# Mutating a helical minibinder against HxlR

The surface considered here on HxlR, an HTH-type transcriptional activator from Hyphomicrobiales, posed a problem of mixed chemistry. Nonpolar side chains lay among amides and carboxylates, spread over helices, loops and a little strand. A binder to such a surface has to bury nonpolar area while compensating any polar group that it pulls out of water.

Target sequence: MQKIDLRKAPDAGTWQNEAGFWAKVEEAGANPECDIRRLLRVVLNRWAPLILLNLAQEPRRFGDLRRRIPTLSQKVMTQNLRALEDAGLVSRSVVDTSPPQVTYALEPESGPLIEHLMQIAAWANDYTADA

Starting binder, 83 residues: SKSRKRKIIALIIALMRLGYNVLPKDQRLEVLRFGTKVFPAAMKDLEKGEEKMEEFLEFVKKLVKDNPEALKKVEEIREEFLQ

This is the structural model for those sequences.
């Protein structure tokens, strides 16, 4: 019950001083409901990176996402899209077409996350190619 | 080679980051979209990746044409790409 001391000590406006960073890691490890842990669960699960990268290329309808990730069930895709929308990373809109279509797109704030996912994908590609 | 592929990928990401930092929200998505489409080509085929990287450089340069500081950064990225 003494996590308060770790949260107070490193403040200096330094988001990455060693003590402050490791205090945040410790909090995430100890508390599955902290904001960081909850966000990481939303964006770093098995499916969210694939959904996000497909939406980074262009806005897509639900059916198009289903065709691009055929191993992902409709229920799990809906759950992931809802969670990403609730996190402010994806938007859902009704496109004024005939008939009307529901389209998903990235929020601009997702840009930095996409950069990181692309770096991870590049690393993974190199790692598996060498194997 | 793998070194050249990694360099092209890093430059794609640098251009995406530049666009995010200096462009309004609607143009950020255009840069993100373009970079994300170039990325698979760079991972798969060096010659195709280089071709798409040139297209991406010109696209970003056009979007930031009225921002001298951003134009300078695009030219720095282009110079690194040509090495």
């Amino acid at each position: 019950m003494q996590k308060i001391d770790l949260r107070k000590a490193p403040d200096a406006g330094t988001w990455q001083n060693e003590a402050g960073f490791w205090a945040k890691v410790e909090e995430a490890g100890a508390n599955p409901e902290c904001d960081i842990r909850r966000l990481l669960r939303v964006v770093l699960n098995r499916w969210a990176p694939l959904i996000l990268l497909n939406l980074a290329q262009e806005p897509r309808r639900f059916g198009d996402l289903r065709r691009r990730i055929p191993t992902l069930s409709q229920k799990v895709m809906t759950q992931n899209l809802r969670a990403l929308e609730d996190a402010g990373l994806v938007s859902r809109s009704v496109v004024d077409t005939s008939p009307p279509q529901v389209t998903y797109a990235l929020e601009p704030e997702s840009g930095p996350l996409i950069e990181h996912l692309m770096q991870i994908a590049a690393w993974a590609n190199d790692y598996t190619a060498d194997a | 080679s793998k070194s050249r592929k990694r360099k092209i990928i890093a430059l794609i990401i640098a251009l995406m980051r530049l666009g995010y930092n200096v462009l309004p929200k609607d143009q950020r998505l255009e840069v993100l979209r373009f970079g994300t489409k170039v990325f698979p080509a760079a991972m798969k085929d060096l010659e195709k990746g280089e071709e798409k990287m040139e297209e991406f450089l010109e696209f970003v340069k056009k979007l930031v044409k009225d921002n001298p500081e951003a134009l300078k950064k695009v030219e720095e990225i282009r110079e690194e790409f040509l090495q």

All structures and binding outcomes below came from computation, and none was measured. The starting binder had no reliably predicted placement on the target. Each design was built on the current lead, initially this starting sequence, and compared with it. Mutations always refer to the binder.

## Design 1: R17F, Y20R and L32N

Combining R17F and Y20R in helix 1 with L32N in helix 2 lowered predicted affinity. The mutations exchanged a cation for an aromatic ring, a ring for a cation, and a hydrocarbon for an amide. Neither version docked convincingly, so contacts could not explain the loss, and no single mutation could be blamed. The starting sequence was kept.

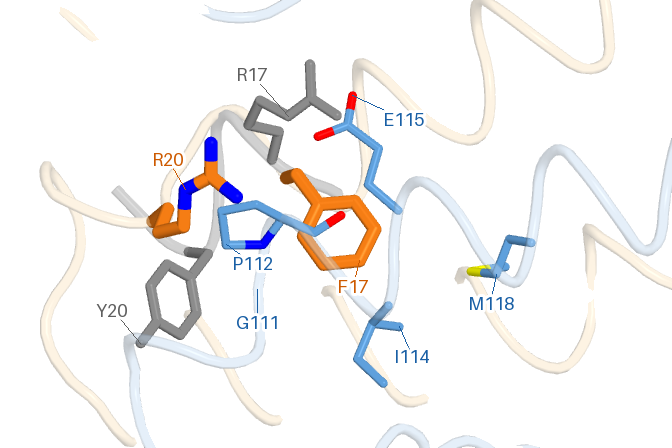
R17F and Y20R near target Pro112, Glu115 and Met118, with the old binder laid onto the new pose and, as in all close-ups, old side chains gray, new ones orange and target residues blue. In every panel, a dashed line is a polar contact in that particular model; the text goes by what most predictions agree on, which may be fewer bonds.

## Design 2: I13Q

I13Q, in helix 1, underperformed in silico and was dropped. Replacing a branched hydrocarbon with a polar amide may have removed useful nonpolar surface, but the binding mode remained too uncertain to tell.

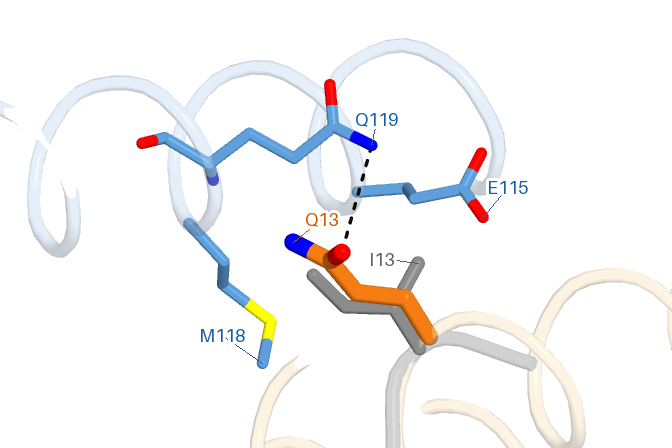
I13Q with target Glu115, Met118 and Gln119.

## Design 3: K37Q, F39V and P40K

The helix 2 mutations K37Q, F39V and P40K were together predicted to be deleterious. They shifted a positive charge along the helix, shrank an aromatic side chain and removed a proline. With no dependable model of the complex, their effects could not be traced, and all were discarded.

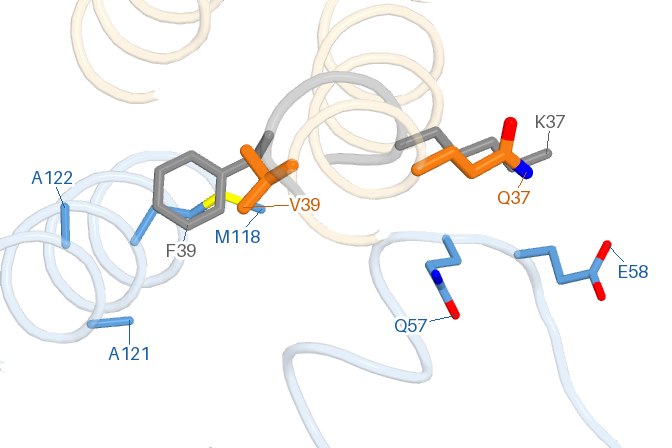
F39V and K37Q with target Gln57, Glu58, Met118, Ala121 and Ala122.

## Design 4: R17N

Predicted affinity fell with R17N, which put a short neutral amide in place of a long cation in helix 1. Losing positive charge could plausibly matter against an acidic surface, although no trustworthy contacts supported that reading. Arg17 stayed.

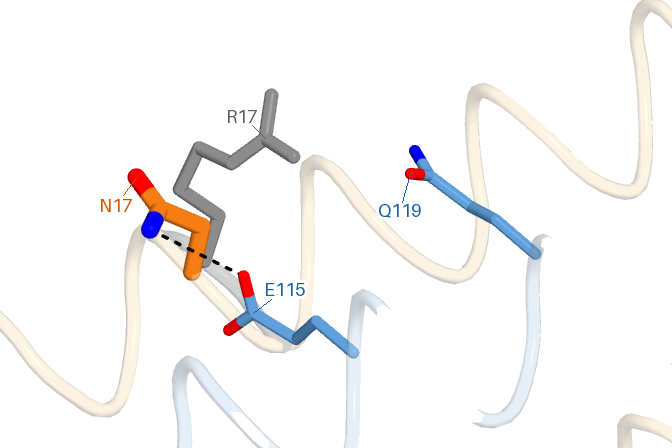
R17N with target Glu115 and Gln119.

## Design 5: K25L

K25L, in helix 2, underperformed the current lead in silico. It traded a charged, flexible side chain for a nonpolar one and left the binder's placement unresolved, so the cause was unclear. The starting sequence remained the lead.

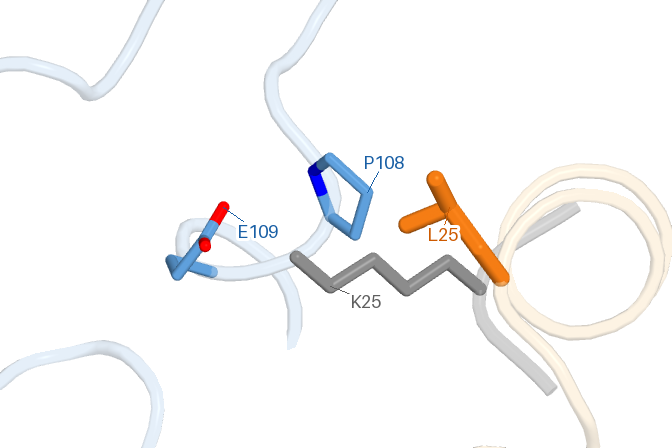
K25L with target Pro108 and Glu109.

## Design 6: T36G

T36G, in helix 2, outperformed the starting sequence in silico and became the current lead. A credible binding mode now emerged, in which Gly36 only grazed target Ala56, Gln57 and Met118.

Glycine has no side chain to contribute and usually destabilizes a helix, so the benefit probably came from making room. The branched threonine may have held helix 2 away from the target, and removing it may have let neighboring residues reach the surface.

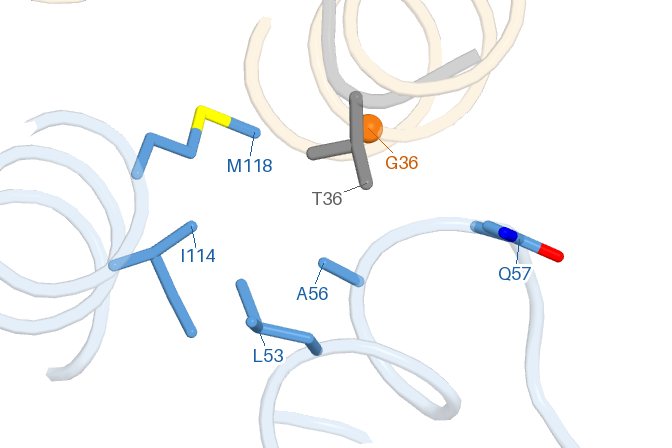
T36G with target Leu53, Ala56, Gln57, Ile114 and Met118.

## Design 7: K37N

K37N was predicted to be neutral. In helix 2, Lys37 had rested against target Gln57, and Asn37 kept that contact while adding a hydrogen bond to the Gln57 backbone. An extra hydrogen bond need not bring a net gain, since both partners must first give up bonds to water. Lys37 was retained.

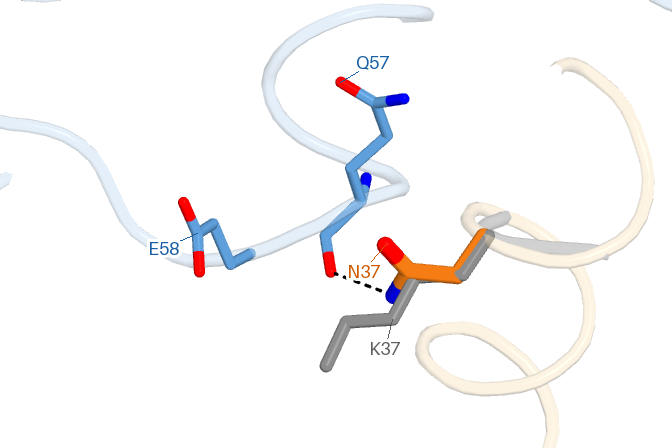
K37N with target Gln57 and Glu58.

## Design 8: I9L

With I9L in helix 1, predicted affinity was lower. Both isomers made only glancing contact with target Ala122, but the binder's Met43 lost its packing against that same alanine. Moving the side-chain branch may therefore have disturbed how the two helices met the target together. Ile9 was kept.

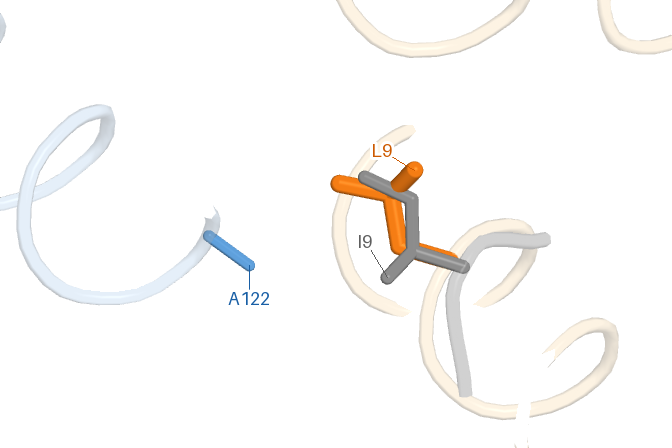
I9L beside target Ala122.

## Design 9: R17H

R17H left predicted affinity essentially unchanged. Arg17, in helix 1, had lain against target Glu115, forming a salt bridge and a backbone hydrogen bond with it. His17 still packed against the glutamate and hydrogen-bonded to it. This suggested that a suitable donor could substitute for the full charge here, although the shorter asparagine had fared worse in the undocked starting binder. The current lead kept Arg17.

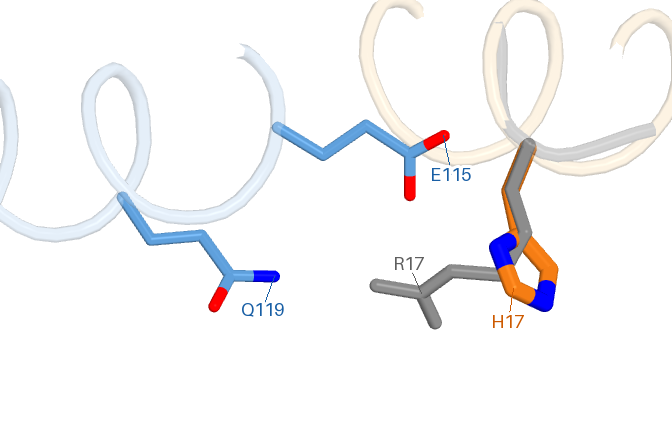
R17H with target Glu115 and Gln119.

## Design 10: Y20R

Y20R was predicted to be beneficial and was carried forward alongside T36G. Tyr20, in helix 1, had hydrogen-bonded to target Arg7 and lain against Arg7, Gly111 and Pro112. Arg20 kept only the Pro112 contact from that set and formed a salt bridge with Glu115, while the binder's Arg17 lost its backbone hydrogen bond to that glutamate.

Arginine seemed well suited because its methylenes could cover the proline while its charged tip reached the carboxylate. The same mutation had been part of the unsuccessful design 1, where two other changes and the presence of Thr36 could have obscured its value.

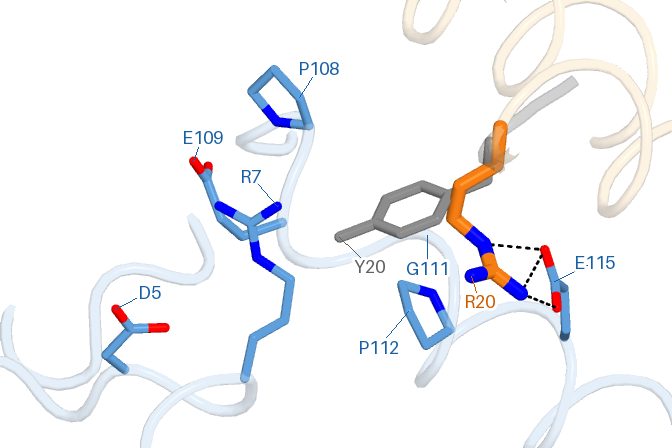
Y20R with target Arg7, Gly111, Pro112 and Glu115.

## Design 11: K5R, R33H and P40N

Predicted affinity rose with K5R in helix 1 plus R33H and P40N in helix 2, and all three entered the current lead. The clearest change was at position 33. Arg33 had packed only against target Pro59, whereas His33 lay along Gln57, Glu58 and Pro59 and hydrogen-bonded to the backbone of Ala56. Arg5 brushed target Asn125 as lysine had, and Asn40 preserved proline's contact with Gln57.

Elsewhere, the binder's Leu32 shifted from target Gly111 and Ile114 to Ala56, and its Lys25 left Pro108. The compact histidine ring may have fitted the helix end and loop better, and removing proline may have relaxed helix 2, but no mutation was tested separately.

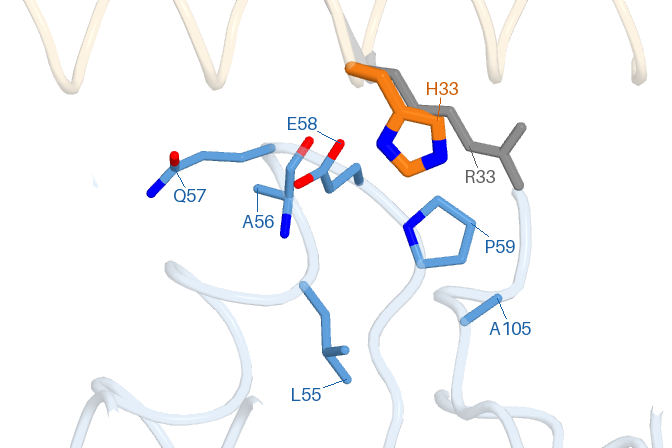
R33H with target Ala56, Gln57, Glu58 and Pro59.

## Design 12: L32Y

L32Y underperformed in silico, so Leu32 stayed. In helix 2, the leucine had nestled against target Ala56 and Leu106. Tyr32 instead lay against Gly111 and Glu115, hydrogen-bonding to the latter. The binder's Lys25 regained Pro108, but its Lys44 came close to the like-charged target Arg68.

The larger ring probably could not use the nonpolar spot that leucine had filled, and the new contacts apparently did not offset that loss and the possible repulsion.

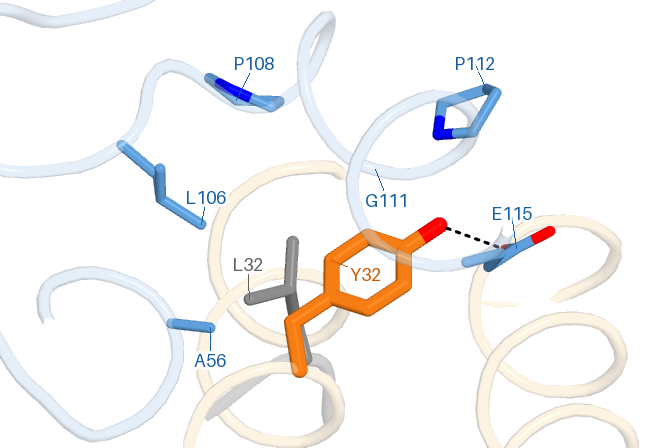
L32Y with target Ala56, Leu106, Gly111 and Glu115.

## Design 13: R5K, M16L and R20H

R5K, M16L and R20H, all in helix 1, together made predicted affinity much lower and were rejected. His20 remained against target Pro112 but lacked arginine's salt bridge with Glu115. Leu16 kept methionine's contact with target Met118 and also touched Glu115, while position 5 still only skimmed Asn125. In helix 2, Leu32 exchanged target Ala56 for Ile114, and Lys25 picked up Pro108.

The missing salt bridge was a plausible contributor, as was placing a branched hydrocarbon beside the glutamate, but this design could not separate them.

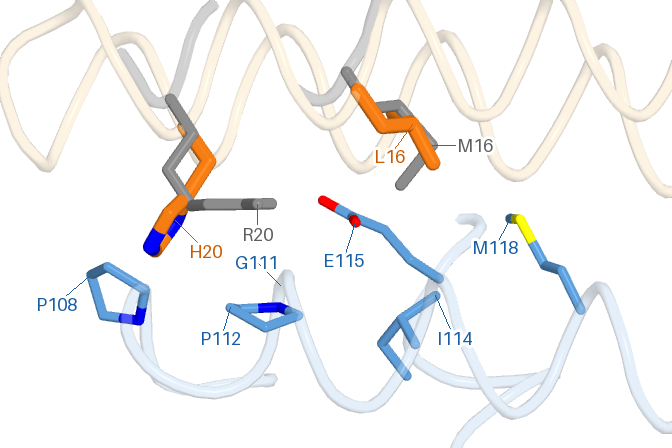
R20H and M16L with target Pro112, Ile114, Glu115 and Met118.

## Design 14: E47P

E47P made no appreciable difference in silico. Neither residue at this helix 3 position had a persistent contact with the target, which probably explained the tolerance. The binder's Arg6 gained packing against target Ala122 and Asp126 without any net predicted benefit, and Glu47 was retained.

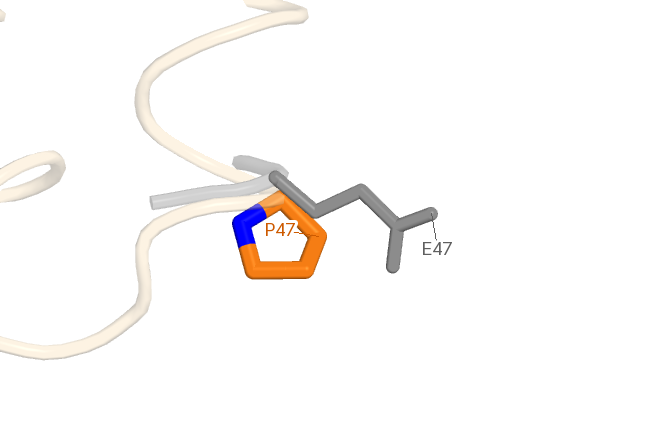
E47P, with no target residue close enough to be drawn.

## Design 15: R28Q

R28Q outperformed the current lead in silico and replaced it. Neither Arg28 nor Gln28, in helix 2, held a steady contact with the target, though nearby Lys25 regained its packing on target Pro108. That contact had also appeared in weaker designs, so it did not explain the result alone. An indirect effect on the position of helix 2 was possible.

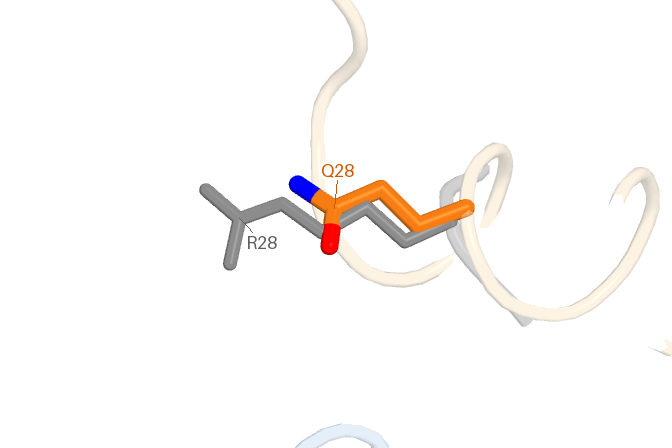
R28Q, with no target residue near enough to be shown.

## Design 16: R20H

On its own, R20H was predicted to be deleterious and was not adopted. His20 again preserved the contact with target Pro112 and lost the salt bridge with Glu115. The binder's Arg17 recovered its backbone hydrogen bond to Glu115, apparently without compensating.

Histidine is shorter than arginine and mostly uncharged at neutral pH, so the result supported a need for both reach and charge at position 20. The loss was smaller than in design 13, hinting that the other mutations had contributed there, although the backgrounds also differed at position 28.

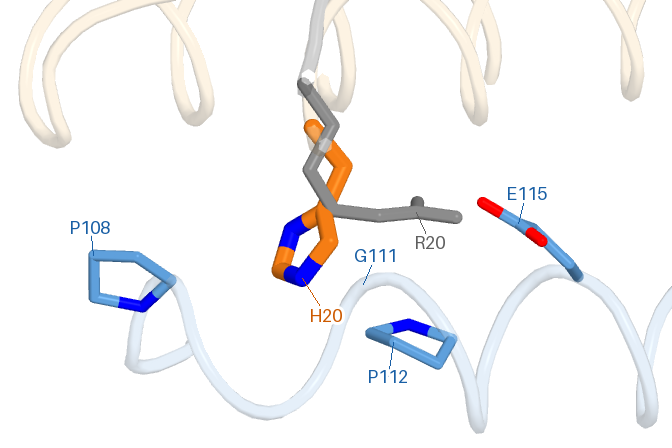
R20H with target Pro108, Gly111, Pro112 and Glu115.

## The resulting binder

Design 15 was the best overall, carrying K5R, Y20R, R28Q, R33H, T36G and P40N. It far outperformed the start in silico and had a confidently modelled interface.

Final sequence: SKSRRRKIIALIIALMRLGRNVLPKDQQLEVLHFGGKVFNAAMKDLEKGEEKMEEFLEFVKKLVKDNPEALKKVEEIREEFLQ

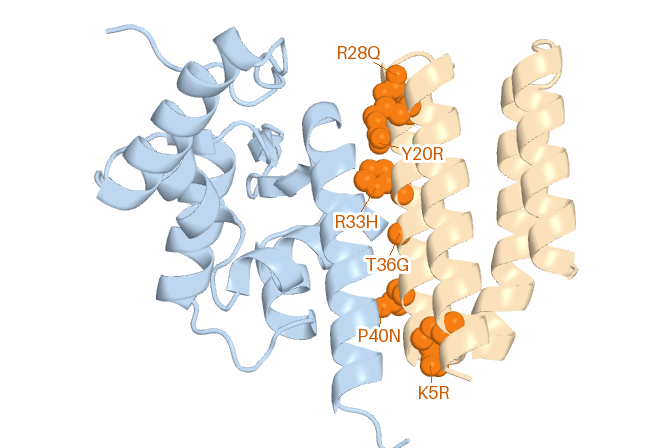
The whole final complex, with the target pale blue, the binder pale orange and side chains that differ from the start shown as orange spheres.

## What this target wanted from a binder

The predictions favored a nonpolar center presented by two helices. From helix 1, Ile9 met target Ala122, Ile13 covered Glu115, Met118 and Gln119, and Met16 lay on Met118. From helix 2, Leu29 met target Pro108, Leu32 met Ala56 and Leu106, Phe39 met Leu53 and Met118, and Met43 met Ala122 and Asn125. Glycine was preferred to threonine at position 36, probably for clearance.

Around that center, the models favored long cations facing the target's carboxylates: Arg17 and Arg20 at Glu115, Lys25 at Glu109, and Arg6 at Asp126, whose backbone also bonded to the binder's Lys2. Histidine could replace arginine at position 17 but not at 20 without a predicted loss. Polar residues lined the target's stretch from Ala56 to Pro59, with His33 bonding to the backbone and Lys37 and Asn40 resting on Gln57. Away from the interface, glutamine was preferred to arginine at position 28.

The predictions argued against tyrosine at position 32, leucine at 9 and, less certainly because those designs never docked reliably, glutamine at 13, asparagine at 17 and leucine at 25. They also cautioned against trading nonpolar fit or a well-placed salt bridge for an extra hydrogen bond.